# Fitting a minibinder to acylphosphatase

A tyrosine on a helix of acylphosphatase marked the centre of this site, with a methionine and arginines nearby. Beside it, a glycine-rich loop offered bare backbone, and another loop presented a proline and a second tyrosine.

The target sequence: MQNMKRDALEPVRMRIVVTGRVQGVGYRYFAMTEARRRGISGWVRNCFDGSVEIEAQGSSGAVSDFVAALKAGPPYAVVTEVAVVEIPVILSESASFQVQSDKR

The starting 83-residue minibinder: MNLIGKKIRIKEILANLEEDSMSLFVSMEVEDIGEVSLVIEPSMDPNYYNIHVFDEDGLPLIPPIVVPKEVGKALIKKLDKLR

Backbone model:
Amino acid sequence: MQNMKRDALEPVRMRIVVTGRVQGVGYRYFAMTEARRRGISGWVRNCFDGSVEIEAQGSSGAVSDFVAALKAGPPYAVVTEVAVVEIPVILSESASFQVQSDKR
Amino acid sequence: MNLIGKKIRIKEILANLEEDSMSLFVSMEVEDIGEVSLVIEPSMDPNYYNIHVFDEDGLPLIPPIVVPKEVGKALIKKLDKLR
């Protein structure tokens, strides 16, 4: 059993890697829009291997809903995998979500 | 999509002008249509850029427009100056 039920308001941070046809289809800006609607802080970037990498911090419920939206993606995306790993919360992170420079 | 006679208000312009990750996002409110987003970013083919226009639900209002890389970069720079 992974985790016991988590309070939907409990803060979490996730590192998320999205694989598929996910670059050149507006994916980063889709992710930014979805994150902003849910009050999620963090960032998104393209990687040279064709994947999209995200760090997302917010309430457990909001992050869960955000991951579900990422699995769907924007209309022209083809999402084949969404890998999610919990990482430590960053205290005092600004309440913003940004598109970052590409990872080489 | 027909915007003739409709009022448009630019809400936000975000640009990344880094050489290897140049991109532009513009959100706007369009009378009778709602929120519309313009995205300009590199295509999977490194010689081209894609231009996307989305509605408020993230659905495309038009098919993506594909332009040469130099045209995409020039458009990003010109639109960024509207801030």

Every structure and change in binding described here was computed, and none was checked by experiment. Each design was built on, and compared with, the best one so far, called the parent sequence.

## H52F

The binder's His52, on strand 4, hydrogen-bonded to the backbone of target Gly24 and rested against Val25. H52F was predicted to make a much tighter binder and became the parent sequence. Phe52 gave up the hydrogen bond but covered the target's Gly24, Val25 and Tyr76, suggesting that this patch preferred a nonpolar ring. Binder Phe54 also gained contact with target Pro75, while binder Ser21 eased away from target Asp102.

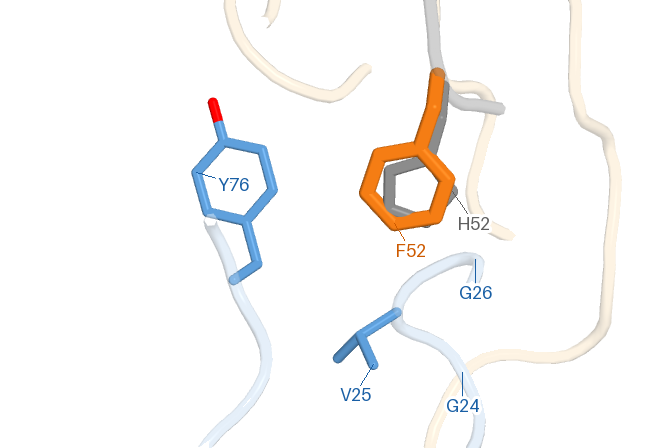
H52F, with the old side chain gray, the new one orange, and target Gly24, Val25, Gly26 and Tyr76 blue. Each close-up shows one of several predicted models, with close polar atoms joined by dashes; a bond that most other predictions lack is treated as absent in the text.

## E41P

On binder strand 3, Glu41 touched the target's Gly24, hydrogen-bonded to its Gly26 backbone and formed a salt bridge with its Arg28. The computed effect of E41P on binding was strongly unfavorable. No reliable complex emerged, probably because proline could make neither polar interaction and suits strands poorly.

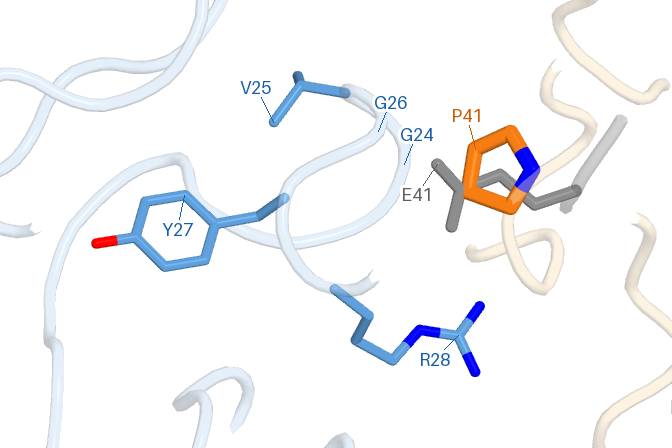
E41P laid onto the parent's pose, beside target Gly24, Gly26 and Arg28.

## V39S

Binder Val39, also on strand 3, leaned on target Tyr29. With V39S, the modelled interaction was heavily disfavored. Ser39 still met the tyrosine, and binder Phe52 added target Gly26, so the contacts alone did not explain the loss. A small hydroxyl side chain may have covered the ring less well.

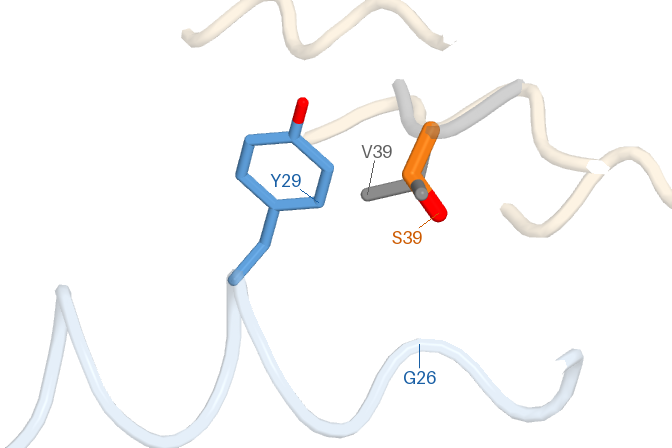
V39S beside target Gly26 and Tyr29.

## S21K

Ser21, in a binder loop, only grazed target Asp102. S21K was predicted to bind far more loosely than the parent sequence. Lysine near an aspartate looked complementary, but the binder could not be placed with confidence, and the cause remained unclear.

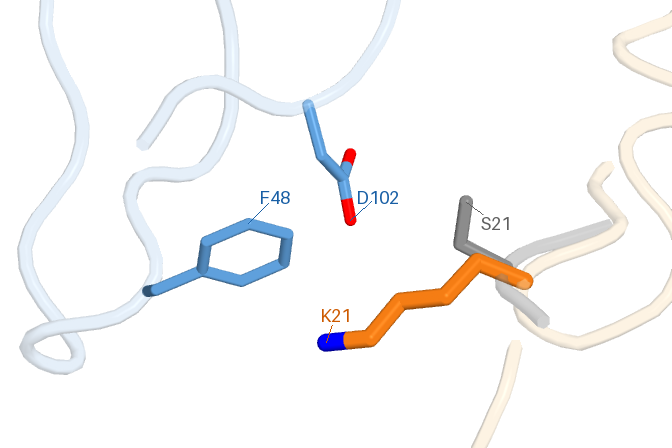
S21K beside target Phe48 and Asp102.

## E41N

This replacement put an amide where binder Glu41 had linked the target's glycine-rich loop and Arg28. Its predicted effect was strongly unfavorable, with no dependable binding geometry. Shorter and neutral, asparagine pointed to the same inference as proline: glutamate's reach and charge probably mattered.

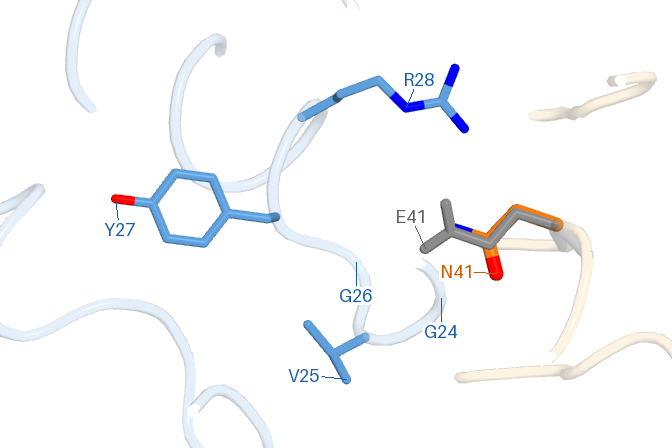
E41N laid onto the parent's pose, near target Gly24, Gly26 and Arg28.

## N50Q/F54I

On binder strand 4, Asn50 hydrogen-bonded to the backbone of target Gly24, and Phe54 lay against target Pro75. With N50Q/F54I, the computed interaction was strongly disfavored and the binder's placement uncertain. The longer amide may have overshot its partner, or the ring may have been missed; this design could not separate the two.

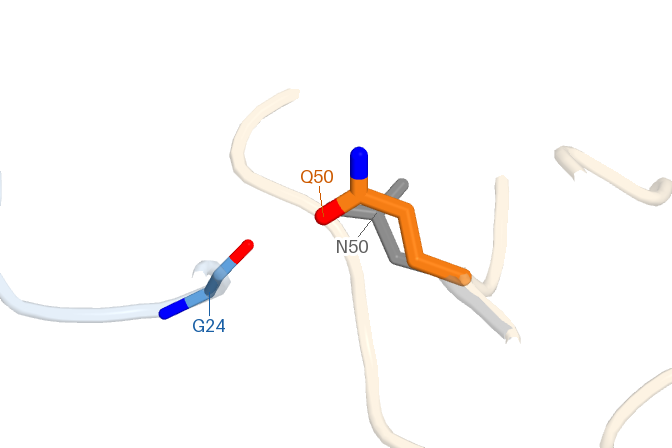
N50Q beside target Gly24.

## F52D

Binder Phe52 spanned the target's Gly24, Val25 and Tyr76. F52D gave a far looser predicted binder, without a convincing complex. Aspartate presumably both removed nonpolar cover and brought a charge that was costly to bury.

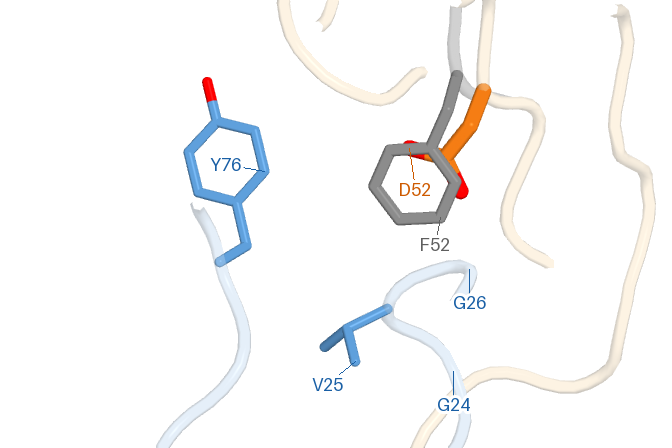
F52D among target Gly24, Val25, Gly26 and Tyr76.

## V39M

Here binder Val39, against target Tyr29, became a longer, flexible methionine. The modelled effect on binding was strongly unfavorable, and no trustworthy arrangement was found. Taken with serine, this suggested that the position needed a side chain both nonpolar and compact.

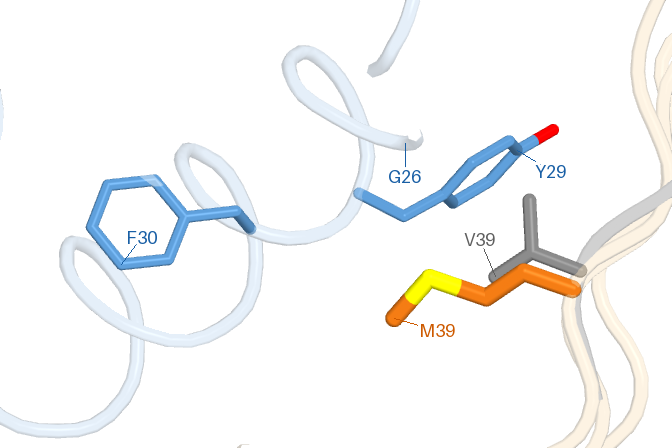
V39M near target Gly26, Tyr29 and Phe30.

## L24H/P60S

Leu24, on binder strand 2, only brushed target Tyr29, while Pro60, in a binder loop, nestled against target Pro75 and Tyr76. With L24H/P60S, interaction was predicted to be disfavored. His24 stayed marginal, and Ser60 kept Tyr76 but lost Pro75. Binder Phe52 picked up target Gly26, and binder Asp57 formed a salt bridge with target Arg37. Lost proline packing, or histidine disturbing the binder's fold, could have outweighed those gains.

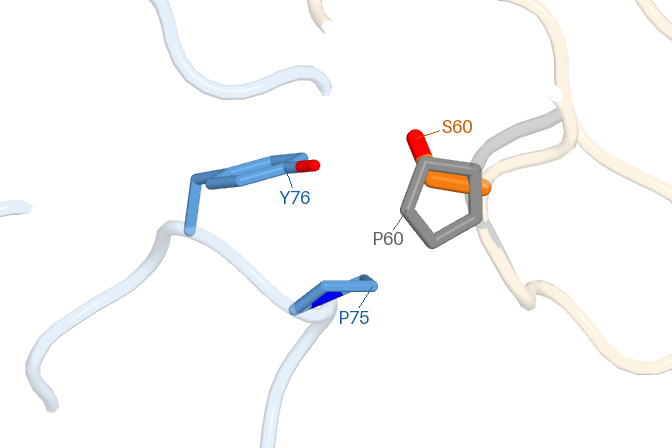
P60S beside target Pro75 and Tyr76.

## P64I

Pro64, another binder loop residue, sat against target Tyr76. P64I was predicted to loosen binding. Ile64 kept that contact, and binder Glu41 gained a hydrogen bond to the backbone of target Val25, so the contacts offered no explanation. Proline's restraint on the loop may have mattered.

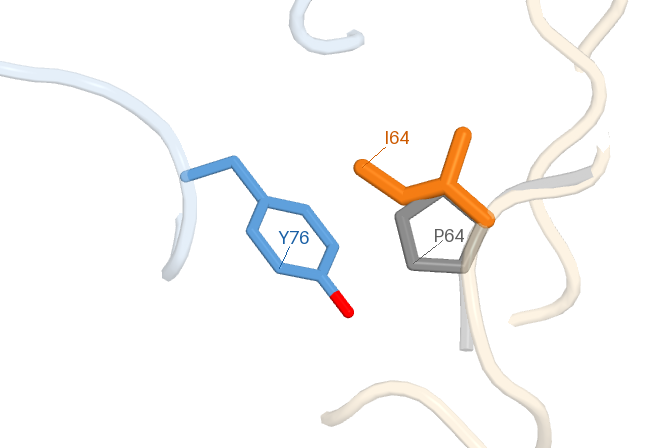
P64I beside target Tyr76.

## P60F

This design put a large aromatic ring where binder Pro60 met target Pro75 and Tyr76. The computed effect was strongly unfavorable, leaving the complex poorly defined. Phenylalanine may have been too bulky, or unable to hold the loop's shape.

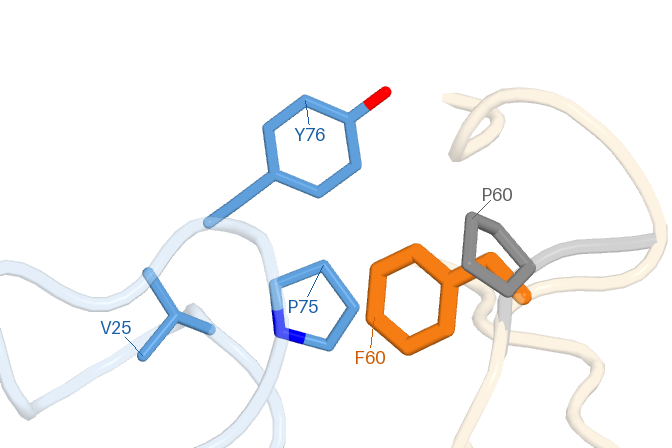
P60F near target Val25, Pro75 and Tyr76.

## E18R

In the parent sequence, the binder's loop residue Glu18 hydrogen-bonded to target Ser101. With E18R, the modelled interaction was disfavored. Arg18 still touched the serine but made no hydrogen bond, suggesting that an acceptor served better here.

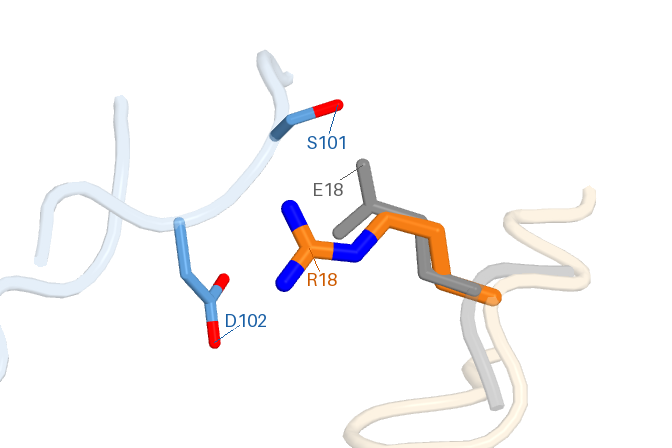
E18R beside target Ser101 and Asp102.

## P64R

Binder Pro64, against target Tyr76, was next replaced by arginine. P64R was predicted to make a much looser binder, and its position on the target was unresolved. Like isoleucine, arginine probably freed the loop, and its charge near target Arg21 may have added a penalty.

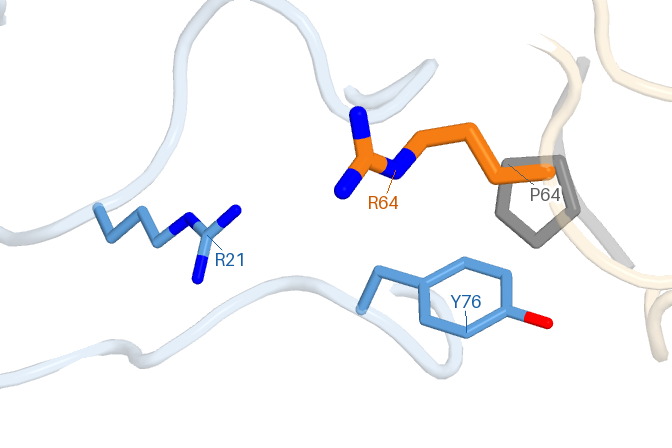
P64R laid onto the parent's pose, near target Arg21 and Tyr76.

## E12Q/M44H

Glu12, on binder strand 1, formed a salt bridge with target Arg36, and the binder's loop residue Met44 lay along target Arg21. The predicted effect of E12Q/M44H was strongly unfavorable. With no credible complex to inspect, I could not tell whether losing the charge or the methionine's packing mattered more.

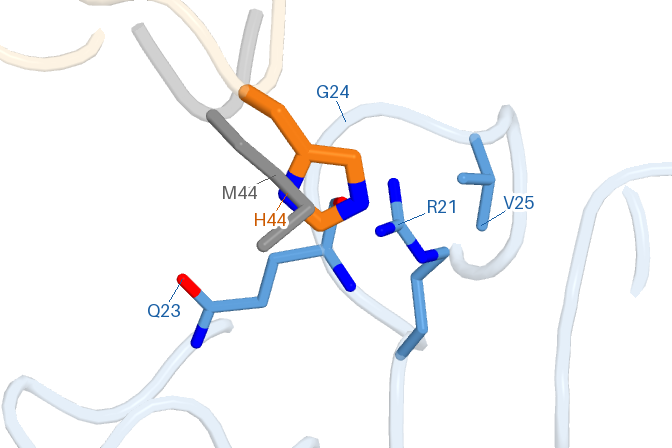
M44H near target Arg21, Gln23, Gly24 and Val25.

## S21E/P60I

Binder Ser21 scarcely reached target Asp102, whereas binder Pro60 pressed on target Pro75 and Tyr76. With S21E/P60I, the computed interaction was disfavored. Glu21 touched Asp102 and hydrogen-bonded to its backbone, but brought two negative charges together. Ile60 retained both partners, and binder Glu41 gained a bond to the target's Val25 backbone. However, binder Met44, Phe52 and Phe54 lost target Arg21, Tyr76 and Pro75, respectively. Either repulsion or disturbed packing could have been responsible.

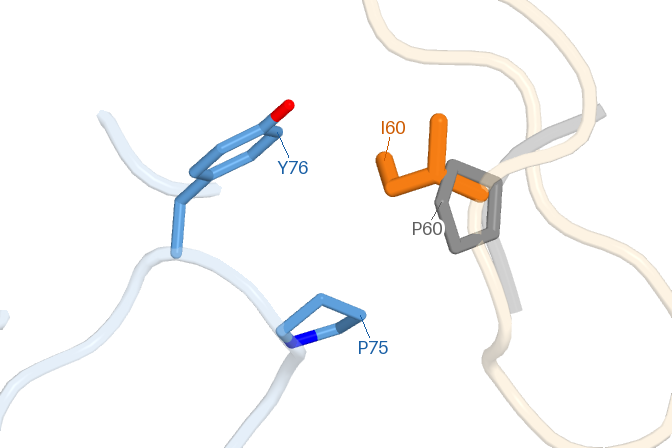
P60I beside target Pro75 and Tyr76.

## F25L/P64V

Phe25, on binder strand 2, bridged target Tyr29 and Met32, and binder Pro64 touched target Tyr76. F25L/P64V was predicted to bind far more loosely, with no well-defined complex. Leucine may have covered the helix less fully, but the other Pro64 replacements had been costly alone, so its share was unknown.

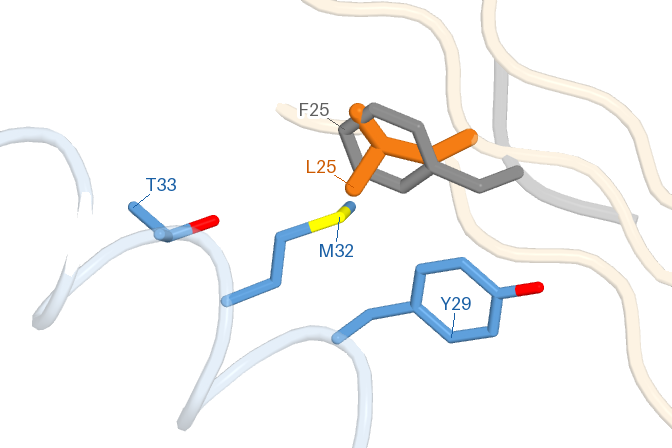
F25L near target Tyr29, Met32 and Thr33.

## L14F/D20T

Leu14, on binder strand 1, contacted target Met32, while the binder's loop residue Asp20 had no lasting partner on the target. The modelled effect of L14F/D20T was strongly unfavorable. Phe14 reached both Met32 and Arg36 of the target, and Thr20 made no stable contact, leaving the loss unexplained. Crowding by the ring and an altered loop were both possible.

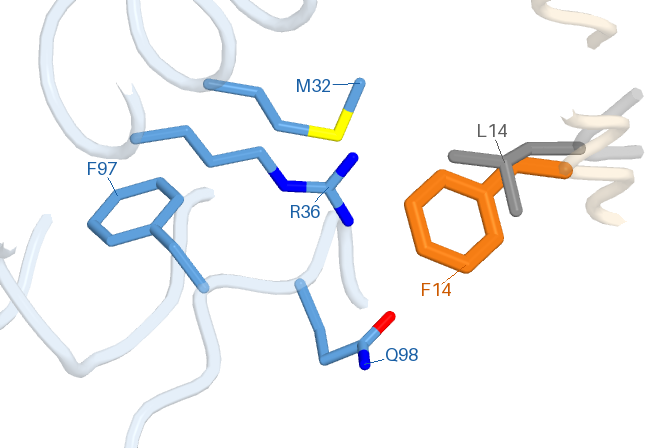
L14F near target Met32, Arg36, Phe97 and Gln98.

## L14I/L75I

Two binder leucines became isoleucines: Leu14, against target Met32, and Leu75, on helix 1 with no consistent target contact. With L14I/L75I, the predicted interaction was strongly favored, and this became the parent sequence. Ile14 still met Met32, Ile75 stayed off the interface, and binder Glu41 gained a hydrogen bond to the target's Val25 backbone. That bond had also appeared in poorer designs, so it was hardly a full explanation. A beta-branched residue may have steadied strand 1, or Ile75 may have improved internal packing; neither was tested alone.

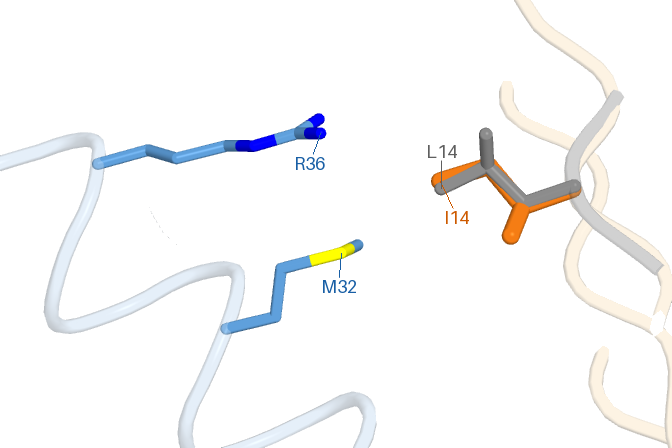
L14I beside target Met32 and Arg36.

## F52E

In the new parent sequence, binder Phe52 still covered target Gly24, Val25 and Tyr76. F52E gave a much looser predicted binder that could not be reliably positioned. Glutamate fared like the shorter aspartate, again suggesting that this patch wanted nonpolar surface.

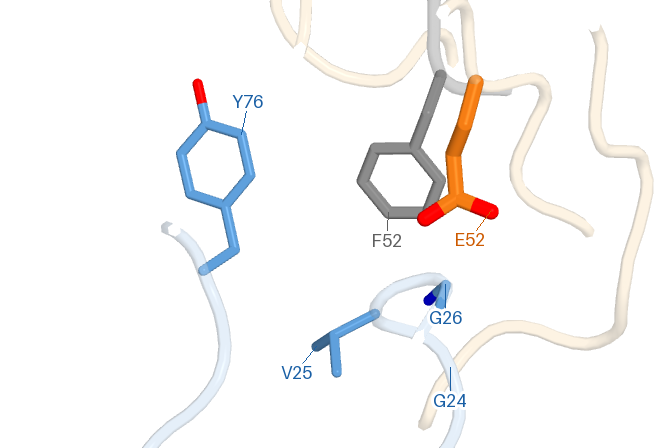
F52E among target Gly24, Val25, Gly26 and Tyr76.

## The sequence and its interface

The best design carried H52F/L14I/L75I and was predicted to bind far better than the start, with a confidently modelled interface.

Its sequence: MNLIGKKIRIKEIIANLEEDSMSLFVSMEVEDIGEVSLVIEPSMDPNYYNIFVFDEDGLPLIPPIVVPKEVGKAIIKKLDKLR

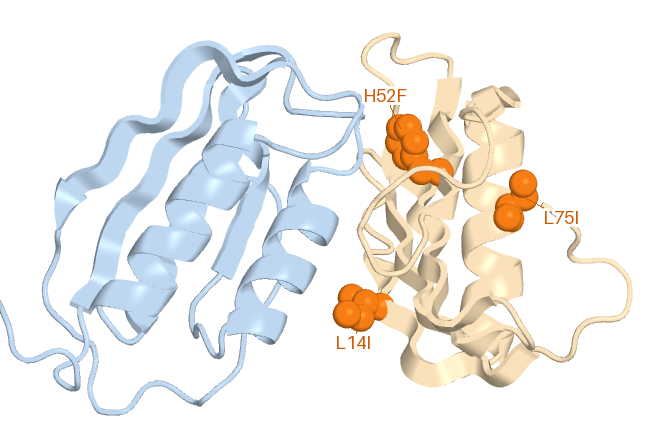
The whole final complex, with the target pale blue, the binder pale orange, and the replaced side chains Ile14, Phe52 and Ile75 as orange spheres.

The predictions favored a binder sheet combining close nonpolar packing with a polar anchor. That anchor was binder Glu41, pairing with target Arg28 and the Val25 and Gly26 backbone, while binder Asn50 bonded to target Gly24. Next to it, binder position 52 did best with phenylalanine over target Gly24, Val25 and Tyr76.

Against the target's helical Tyr29 and Met32, the favored binder presented compact Val39, aromatic Phe25, hydrogen-bonding Ser23 and aliphatic Ile14, the last supported only together with Ile75. Binder Phe54, Pro60 and Pro64 enclosed target Pro75 and Tyr76. At the edges, binder Glu12, Glu18 and Ser21 made polar contacts with target Arg36, Ser101 and Asp102, respectively.

On the binder, the predictions argued against acids at 52, loss of glutamate at 41, polar or longer side chains at 39, positive charges at 18 or 21, and replacement of the prolines at 60 and 64.